Designing a nanobody against a DUF1476 domain-containing protein

The target is a DUF1476 domain-containing protein from Alphaproteobacteria.

Target sequence: MSDIFRQKEAAEEAKAAQDDTRRFRQHVAMMRHFGRMIDEECGRPTTDLAEKLADIAVMHGLKGDVMAQLRPVIDASQVSIAEPRLHELLGQARREAGL

Starting nanobody, numbered sequentially along the chain: EVQLVESGGGLVQAGDSLRLSCTASGRTLSDYPMAWFRQAPGKEREFVSVILRIVSKTDYADSVRGRFSISADSAKNTVYLQMNSLKPEDTAVYYCAVALRFGGFLSLRESSFDHWGQGTQVTVSS

Computed backbone of the complex, before any changes:
Amino acid sequence: MSDIFRQKEAAEEAKAAQDDTRRFRQHVAMMRHFGRMIDEECGRPTTDLAEKLADIAVMHGLKGDVMAQLRPVIDASQVSIAEPRLHELLGQARREAGL
Amino acid sequence: EVQLVESGGGLVQAGDSLRLSCTASGRTLSDYPMAWFRQAPGKEREFVSVILRIVSKTDYADSVRGRFSISADSAKNTVYLQMNSLKPEDTAVYYCAVALRFGGFLSLRESSFDHWGQGTQVTVSS
């Protein structure tokens, strides 16, 4: 196997790892933005849900139905926001995180 | 090649404080989770604390929360563990570790960490 082939393979693996790190950072940022928007709309300390939702992305990753994944934490915080509004805020948070 | 060297261990009395250092060489590790684990005699290695700077996250085992604090100095490629209010139960070999393969979420399991230091002994007498 040539040194050039090994160098190309290593570069592709490094790029994939950087892309994974970027996506992870974006997902955590999206959760922080989303939680902040909820905290602000409900008059809560702006780091309460922001950090709780960020923890889901950090410790479990985000999968398919993100709202369903977040629902237990949002419900436990006893916020009063209609479902359509939550989806609007999540969409805004996604855009702010560059997704 | 990544190398991690722990320092700062020693023999102290209950109630004392101690600061551990973990200095990394070979590459900059600020983008990756870095953690402290410990292993007491006759016990399995257990999670103590983690720092993940790229998302401003730190976490602690319940047994040390409020007493231990993890921090980093990226210019020195070093992570610290400040241990306050030490108890005899804190006696262990303390290991620094890093997770270079980061698959989209943080796992606090020992098997998720790729590189380990050789450890530093902390002994807390009553």

Every structure and outcome here is a computer prediction, and nothing was measured.

Step 1. What happens when the binder takes I54M in CDR2 and L106A in CDR3?

Prediction: Computed binding goes down sharply, and the starting design remains the incumbent. Binder I54 rests against target F24, while L106 lies against target V58 and M59 and shares a backbone hydrogen bond with V58. Alanine could keep that bond but probably leaves too little side chain to support it. The variant has no reliable pose, so its new contacts are unknown.

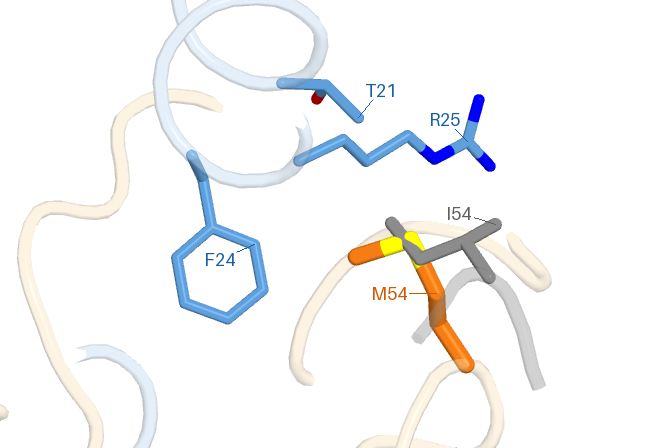
I54M near target T21, F24 and R25, with the old side chain gray, the new one orange and target residues blue. The close-ups each come from a single predicted structure, whose polar contacts are dashed; the text follows the consensus of the predictions, so the two can differ.

Step 2. How does the binder fare with F105M and L106F, both in CDR3?

Prediction: It is expected to be a weaker binder, and the pair is dropped. Binder F105 covers target M59 and H60, beside L106 on V58 and M59. Both replacements are hydrophobic, yet the complex becomes uncertain, suggesting that shape matters here as well as greasiness.

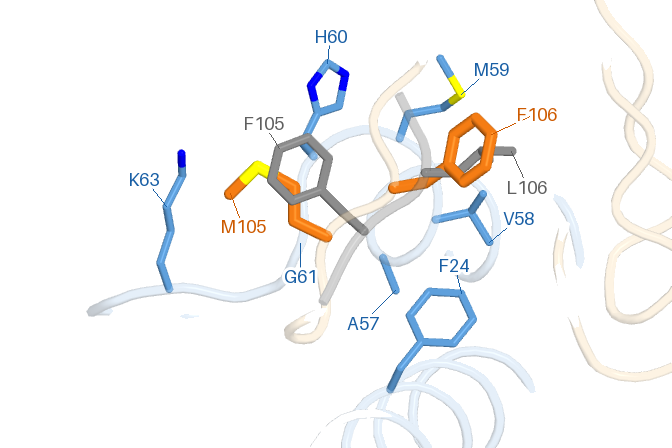
F105M and L106F with target F24 and the stretch from A57 to G61.

Step 3. What do L52G, G104A and L106G do together?

Prediction: They are predicted to diminish binding greatly, and the incumbent stays. Glycine removes the leucines that meet target F24 (binder L52) and target V58 and M59 (binder L106), and may loosen both loops. Binder G104 only grazes the target, and an added methyl group seems little compensation. No dependable pose emerges.

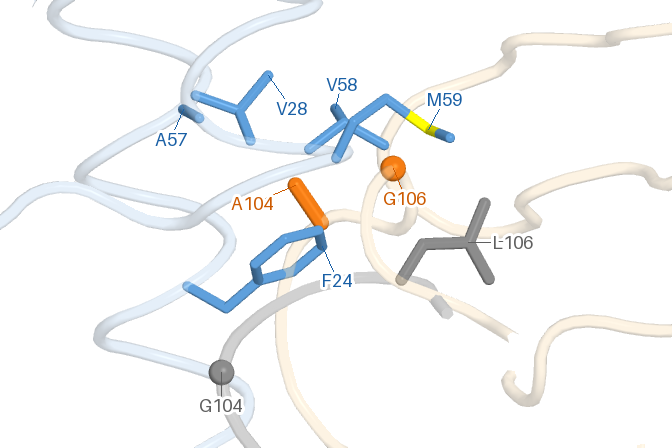
L106G and G104A, overlaid on the earlier pose, with target F24, V28, A57, V58 and M59.

Step 4. What is the effect of I54L with G104F?

Prediction: Computed binding goes up, and this variant becomes the incumbent. Where binder I54 met only target F24, L54 also reaches T21 and R25. Binder G104 merely brushed target F24, A57 and G61, whereas F104 sits against D20, T21 and F24. The gain plausibly comes from burying more of the helix around target F24, though neither substitution can be credited alone.

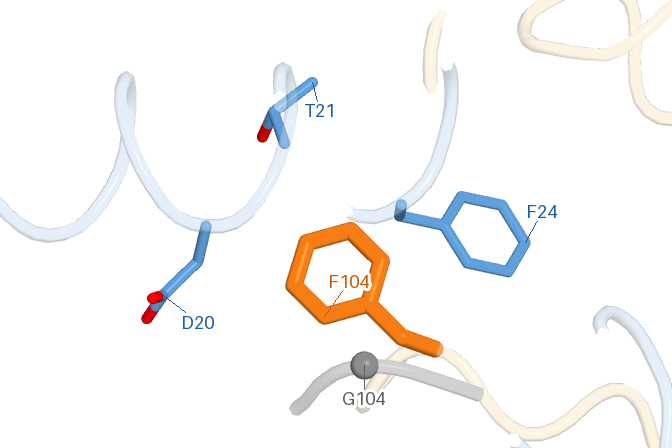
G104F beside target D20, T21 and F24.

Step 5. How do S56Q and K57P in CDR2 combine with F102Y in CDR3?

Prediction: A much weaker binder is expected, with no trustworthy pose, and all three are discarded. In the incumbent, S56 makes a backbone hydrogen bond to target R32, K57 forms a salt bridge with target D55, and F102 leans on target F24. Proline cannot form the bridge and may distort the neighbouring backbone, while tyrosine brings a hydroxyl to a nonpolar contact.

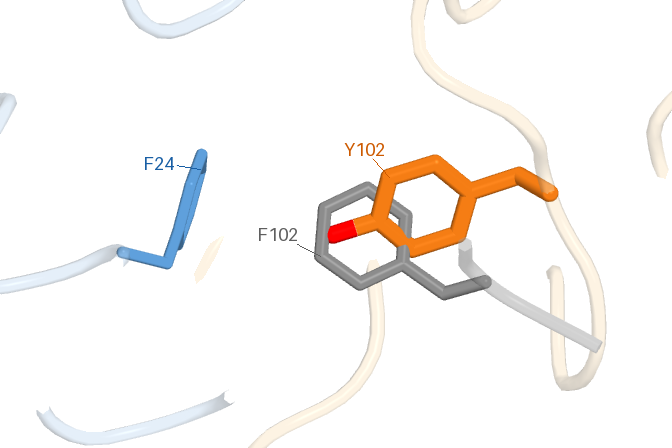
F102Y, overlaid on the earlier pose, with target F24.

Step 6. What follows from L54I, F104Y and L106Y?

Prediction: Computed binding falls steeply, so the incumbent holds. Binder position 54 reverts to isoleucine, which had the narrower reach. F104 gains a hydroxyl near target D20, T21 and F24, and a large ring replaces L106 at target V58 and M59. Any of these could contribute, and the placement is too uncertain to tell.

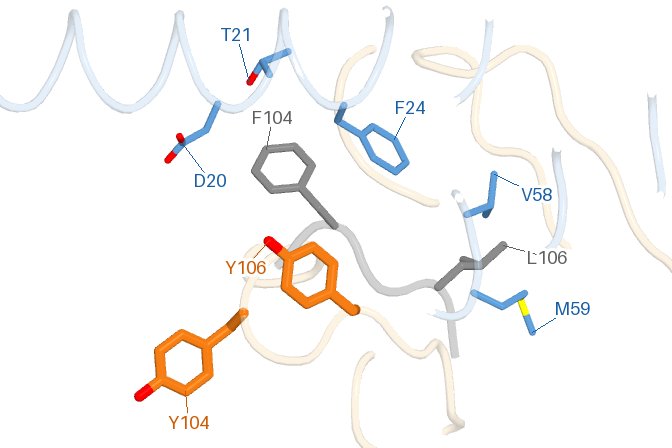
L106Y and F104Y, overlaid on the earlier pose, with target D20, T21, F24, V58 and M59.

Step 7. What if the binder carries L54V, F104I and F105M?

Prediction: The set is predicted to diminish binding markedly and is not kept. Valine and isoleucine are shorter than the residues they replace and branch close to the backbone, so they may cover the target helix from D20 to R25 less well. Binder F105 now touches only target H60. Without a credible pose, the part played by methionine there is unknown.

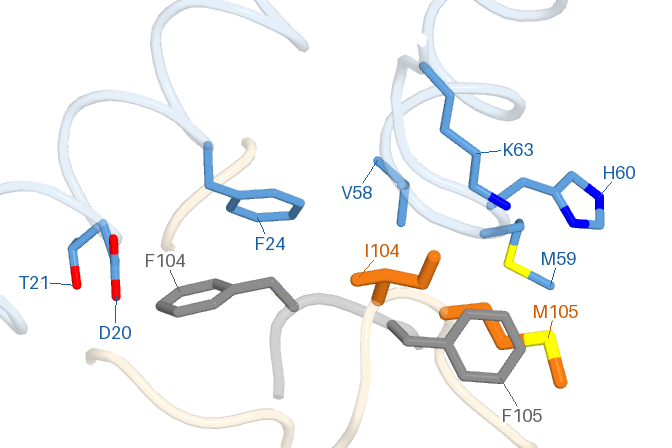
F104I and F105M, overlaid on the earlier pose, with target D20, T21, F24, V58, M59 and H60.

Step 8. What comes of F104Y with L106I?

Prediction: This is expected to be a far weaker binder, and the incumbent stands. Both substitutions are conservative, yet the pose becomes unreliable. The hydroxyl at binder position 104 may find no partner near target D20, T21 and F24. Isoleucine's earlier branch may fit poorly where binder L106 pairs its backbone with target V58.

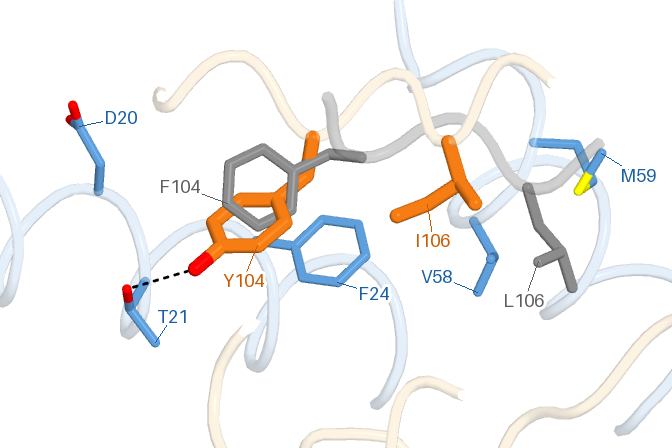
F104Y and L106I with target D20, T21, F24, V58 and M59.

Step 9. And if L106I is paired with F104G?

Prediction: Computed binding drops a long way, and the variant, which has no settled pose, is set aside. Glycine gives up the ring that covers target D20, T21 and F24. The starting design did find a pose with G104, so suspicion also falls on L106I at target V58 and M59.

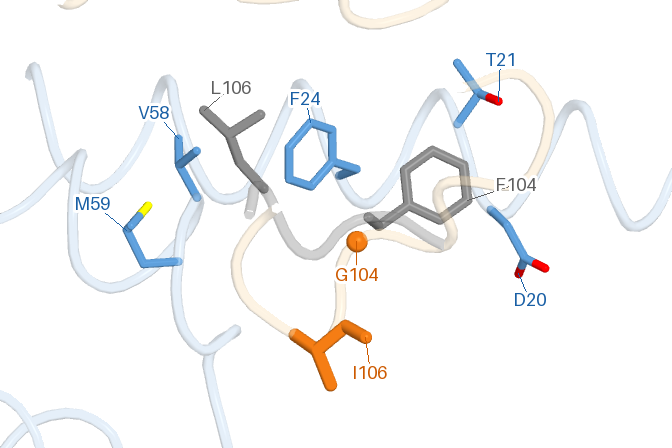
F104G and L106I, overlaid on the earlier pose, with target D20, T21, F24, V58 and M59.

Step 10. What do K57M in CDR2 and A99N and F105M in CDR3 bring?

Prediction: Together they are predicted to boost binding, and all three enter the new incumbent. Binder position 57 trades its salt bridge with target D55 for a nonpolar contact with target V58. Exposed salt bridges often contribute little, which may make this a fair exchange. Binder M105 keeps the contact with target H60, so methionine was not necessarily the problem in steps 2 and 7. Binder position 99 has no lasting target contact before or after, so contacts cannot explain any effect of A99N. The credit cannot be divided.

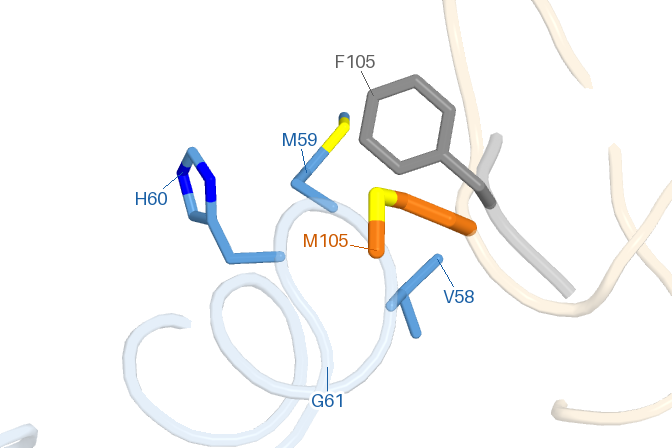
F105M with target V58, M59, H60 and G61.

Step 11. How does the design respond to S56W, M57L and L106Y?

Prediction: Computed binding goes down heavily, and none is retained. Binder M57 and L106 both lie against target V58, so this patch is reshaped from two sides. Bulky tryptophan may also disturb the backbone hydrogen bond from binder position 56 to target R32. Crowding is plausible, but there is no firm pose to confirm it.

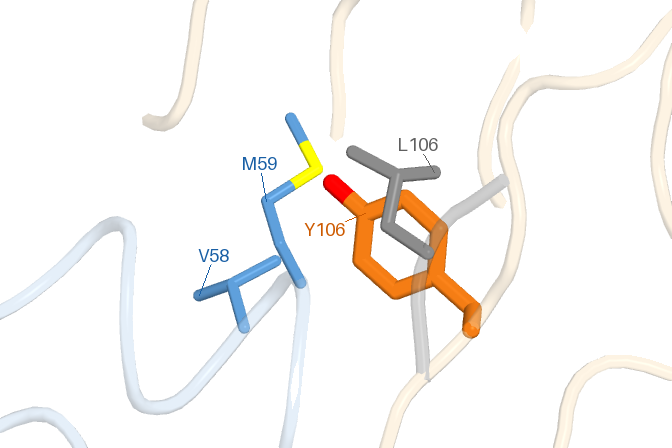
L106Y, overlaid on the earlier pose, with target V58 and M59.

Step 12. What is the result of S56T, L106I and L108G?

Prediction: The variant is expected to bind much more weakly, leaving the incumbent in place. Binder L106 and L108 both cover target M59, and here one changes shape while the other loses its side chain. Threonine adds a branch beside the hydrogen bond to target R32. The pose is uncertain, but poorer burial of M59 is a reasonable guess.

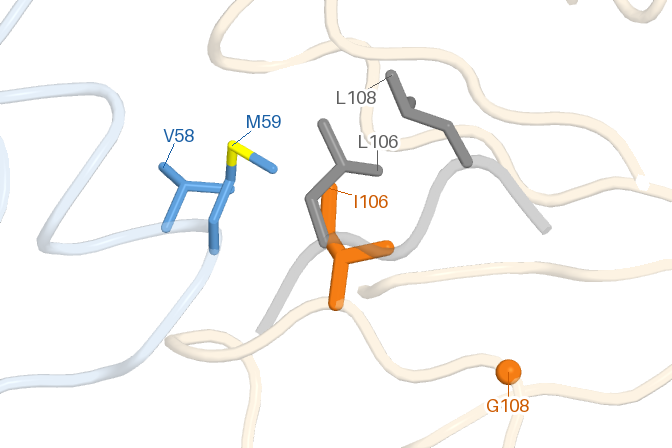
L106I and L108G with target V58 and M59.

Step 13. Where do M57Q and F104Y lead?

Prediction: The pair is predicted to diminish binding severely and is rejected. Each adds a polar group at a contact made by a hydrophobic side chain, M57 on target V58 and F104 on target D20, T21 and F24. Burying such groups without partners may be costly, although no dependable pose shows where they end up.

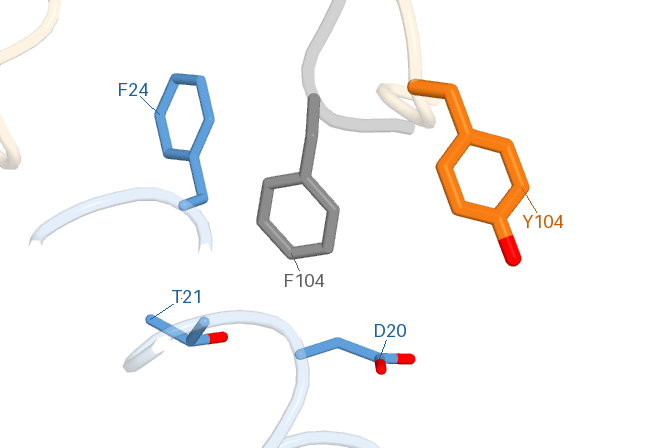
F104Y, overlaid on the earlier pose, with target D20, T21 and F24.

Step 14. What about V55A and D59S in CDR2, with L106Y in CDR3?

Prediction: Computed binding is far lower, and the incumbent is unchanged. Binder V55 nestles among target F24, R25 and V28 and makes a backbone hydrogen bond to R32, and alanine would fill less of that space. Binder D59 only skims target M59. L106Y again alters the contact with target V58 and M59, and the unresolved pose leaves the blame open.

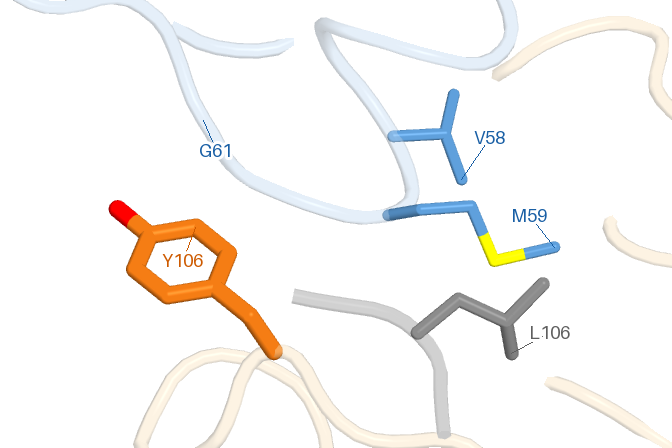
L106Y, overlaid on the earlier pose, with target V58, M59 and G61.

Step 15. How do L54K and F102Y affect the binder?

Prediction: A far weaker binder is expected, so neither is adopted. Lysine puts a positive charge where binder L54 meets target T21, F24 and R25, and the arginine may repel it. Tyrosine makes the contact between binder position 102 and target F24 more polar. The variant cannot be placed reliably.

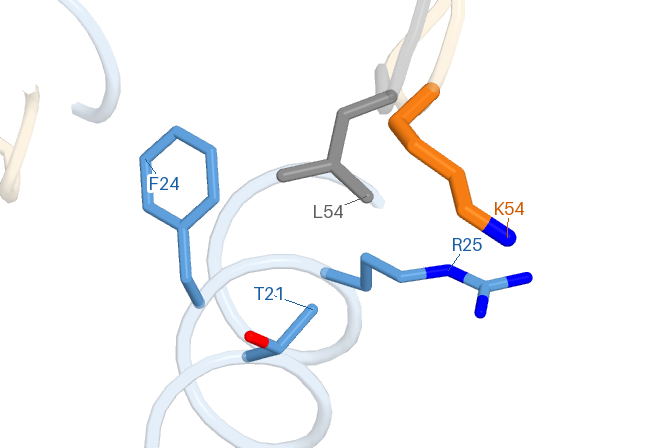
L54K, overlaid on the earlier pose, with target T21, F24 and R25.

Step 16. What happens with tyrosine in both loops, L52Y and F102Y?

Prediction: Computed binding goes down substantially, and the incumbent is kept. Binder L52 and F102 both press on target F24. The pose becomes doubtful, perhaps because the space around that ring accommodates neither extra bulk nor hydroxyl groups easily.

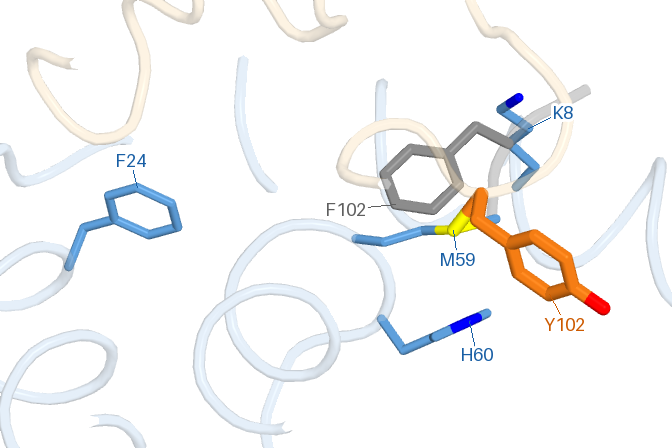
F102Y with target K8, F24, M59 and H60.

Step 17. What do the neighbouring substitutions L54T and V55A do?

Prediction: They are predicted to diminish binding greatly and are not carried forward. Binder L54 and V55 together cover target T21, F24, R25 and V28. Both side chains shrink and one turns polar, which probably weakens the hold on this helix. No reliable pose remains.

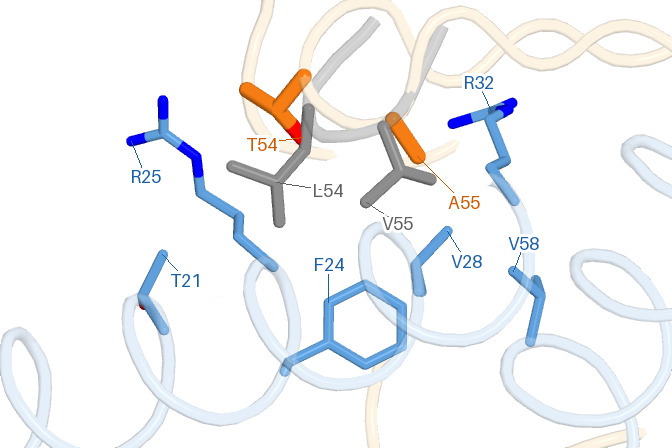
V55A and L54T, overlaid on the earlier pose, with target T21, F24, R25, V28, R32 and V58.

The best design is the incumbent from step 10, carrying I54L, K57M, A99N, G104F and F105M. It is expected to be a much stronger binder than the start, though its predicted interface is only moderately confident.

Final sequence: EVQLVESGGGLVQAGDSLRLSCTASGRTLSDYPMAWFRQAPGKEREFVSVILRLVSMTDYADSVRGRFSISADSAKNTVYLQMNSLKPEDTAVYYCAVNLRFGFMLSLRESSFDHWGQGTQVTVSS

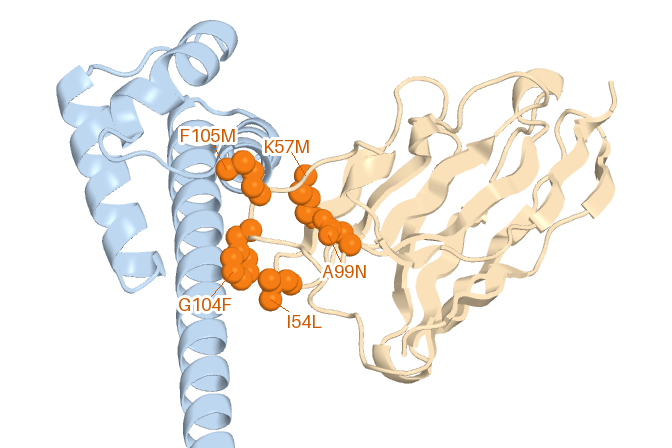
The final complex, with the target pale blue, the binder pale orange and side chains that differ from the start as orange spheres.

What does this target want from a binder? The predictions favor hydrophobic cover on two patches. One centres on target F24 and is met by binder L52, L54, V55, F102 and F104, with leucine at 54 and phenylalanine at 104 extending the reach along the helix. Backbone hydrogen bonds from binder V55 and S56 to target R32 secure its edge.

On the other patch, target V58 to H60, the predictions favor leucine at binder position 106, with its backbone hydrogen bond to V58, supported by L108 and by methionines at 57 and 105. The salt bridge to target D55 appears dispensable.

The predictions disfavor shrinking the side chains around target F24, adding polar or charged groups there (including tyrosine at binder position 102 or 104), and replacing binder L106, even with isoleucine. Because every step combined substitutions, these are recurring patterns rather than isolated effects.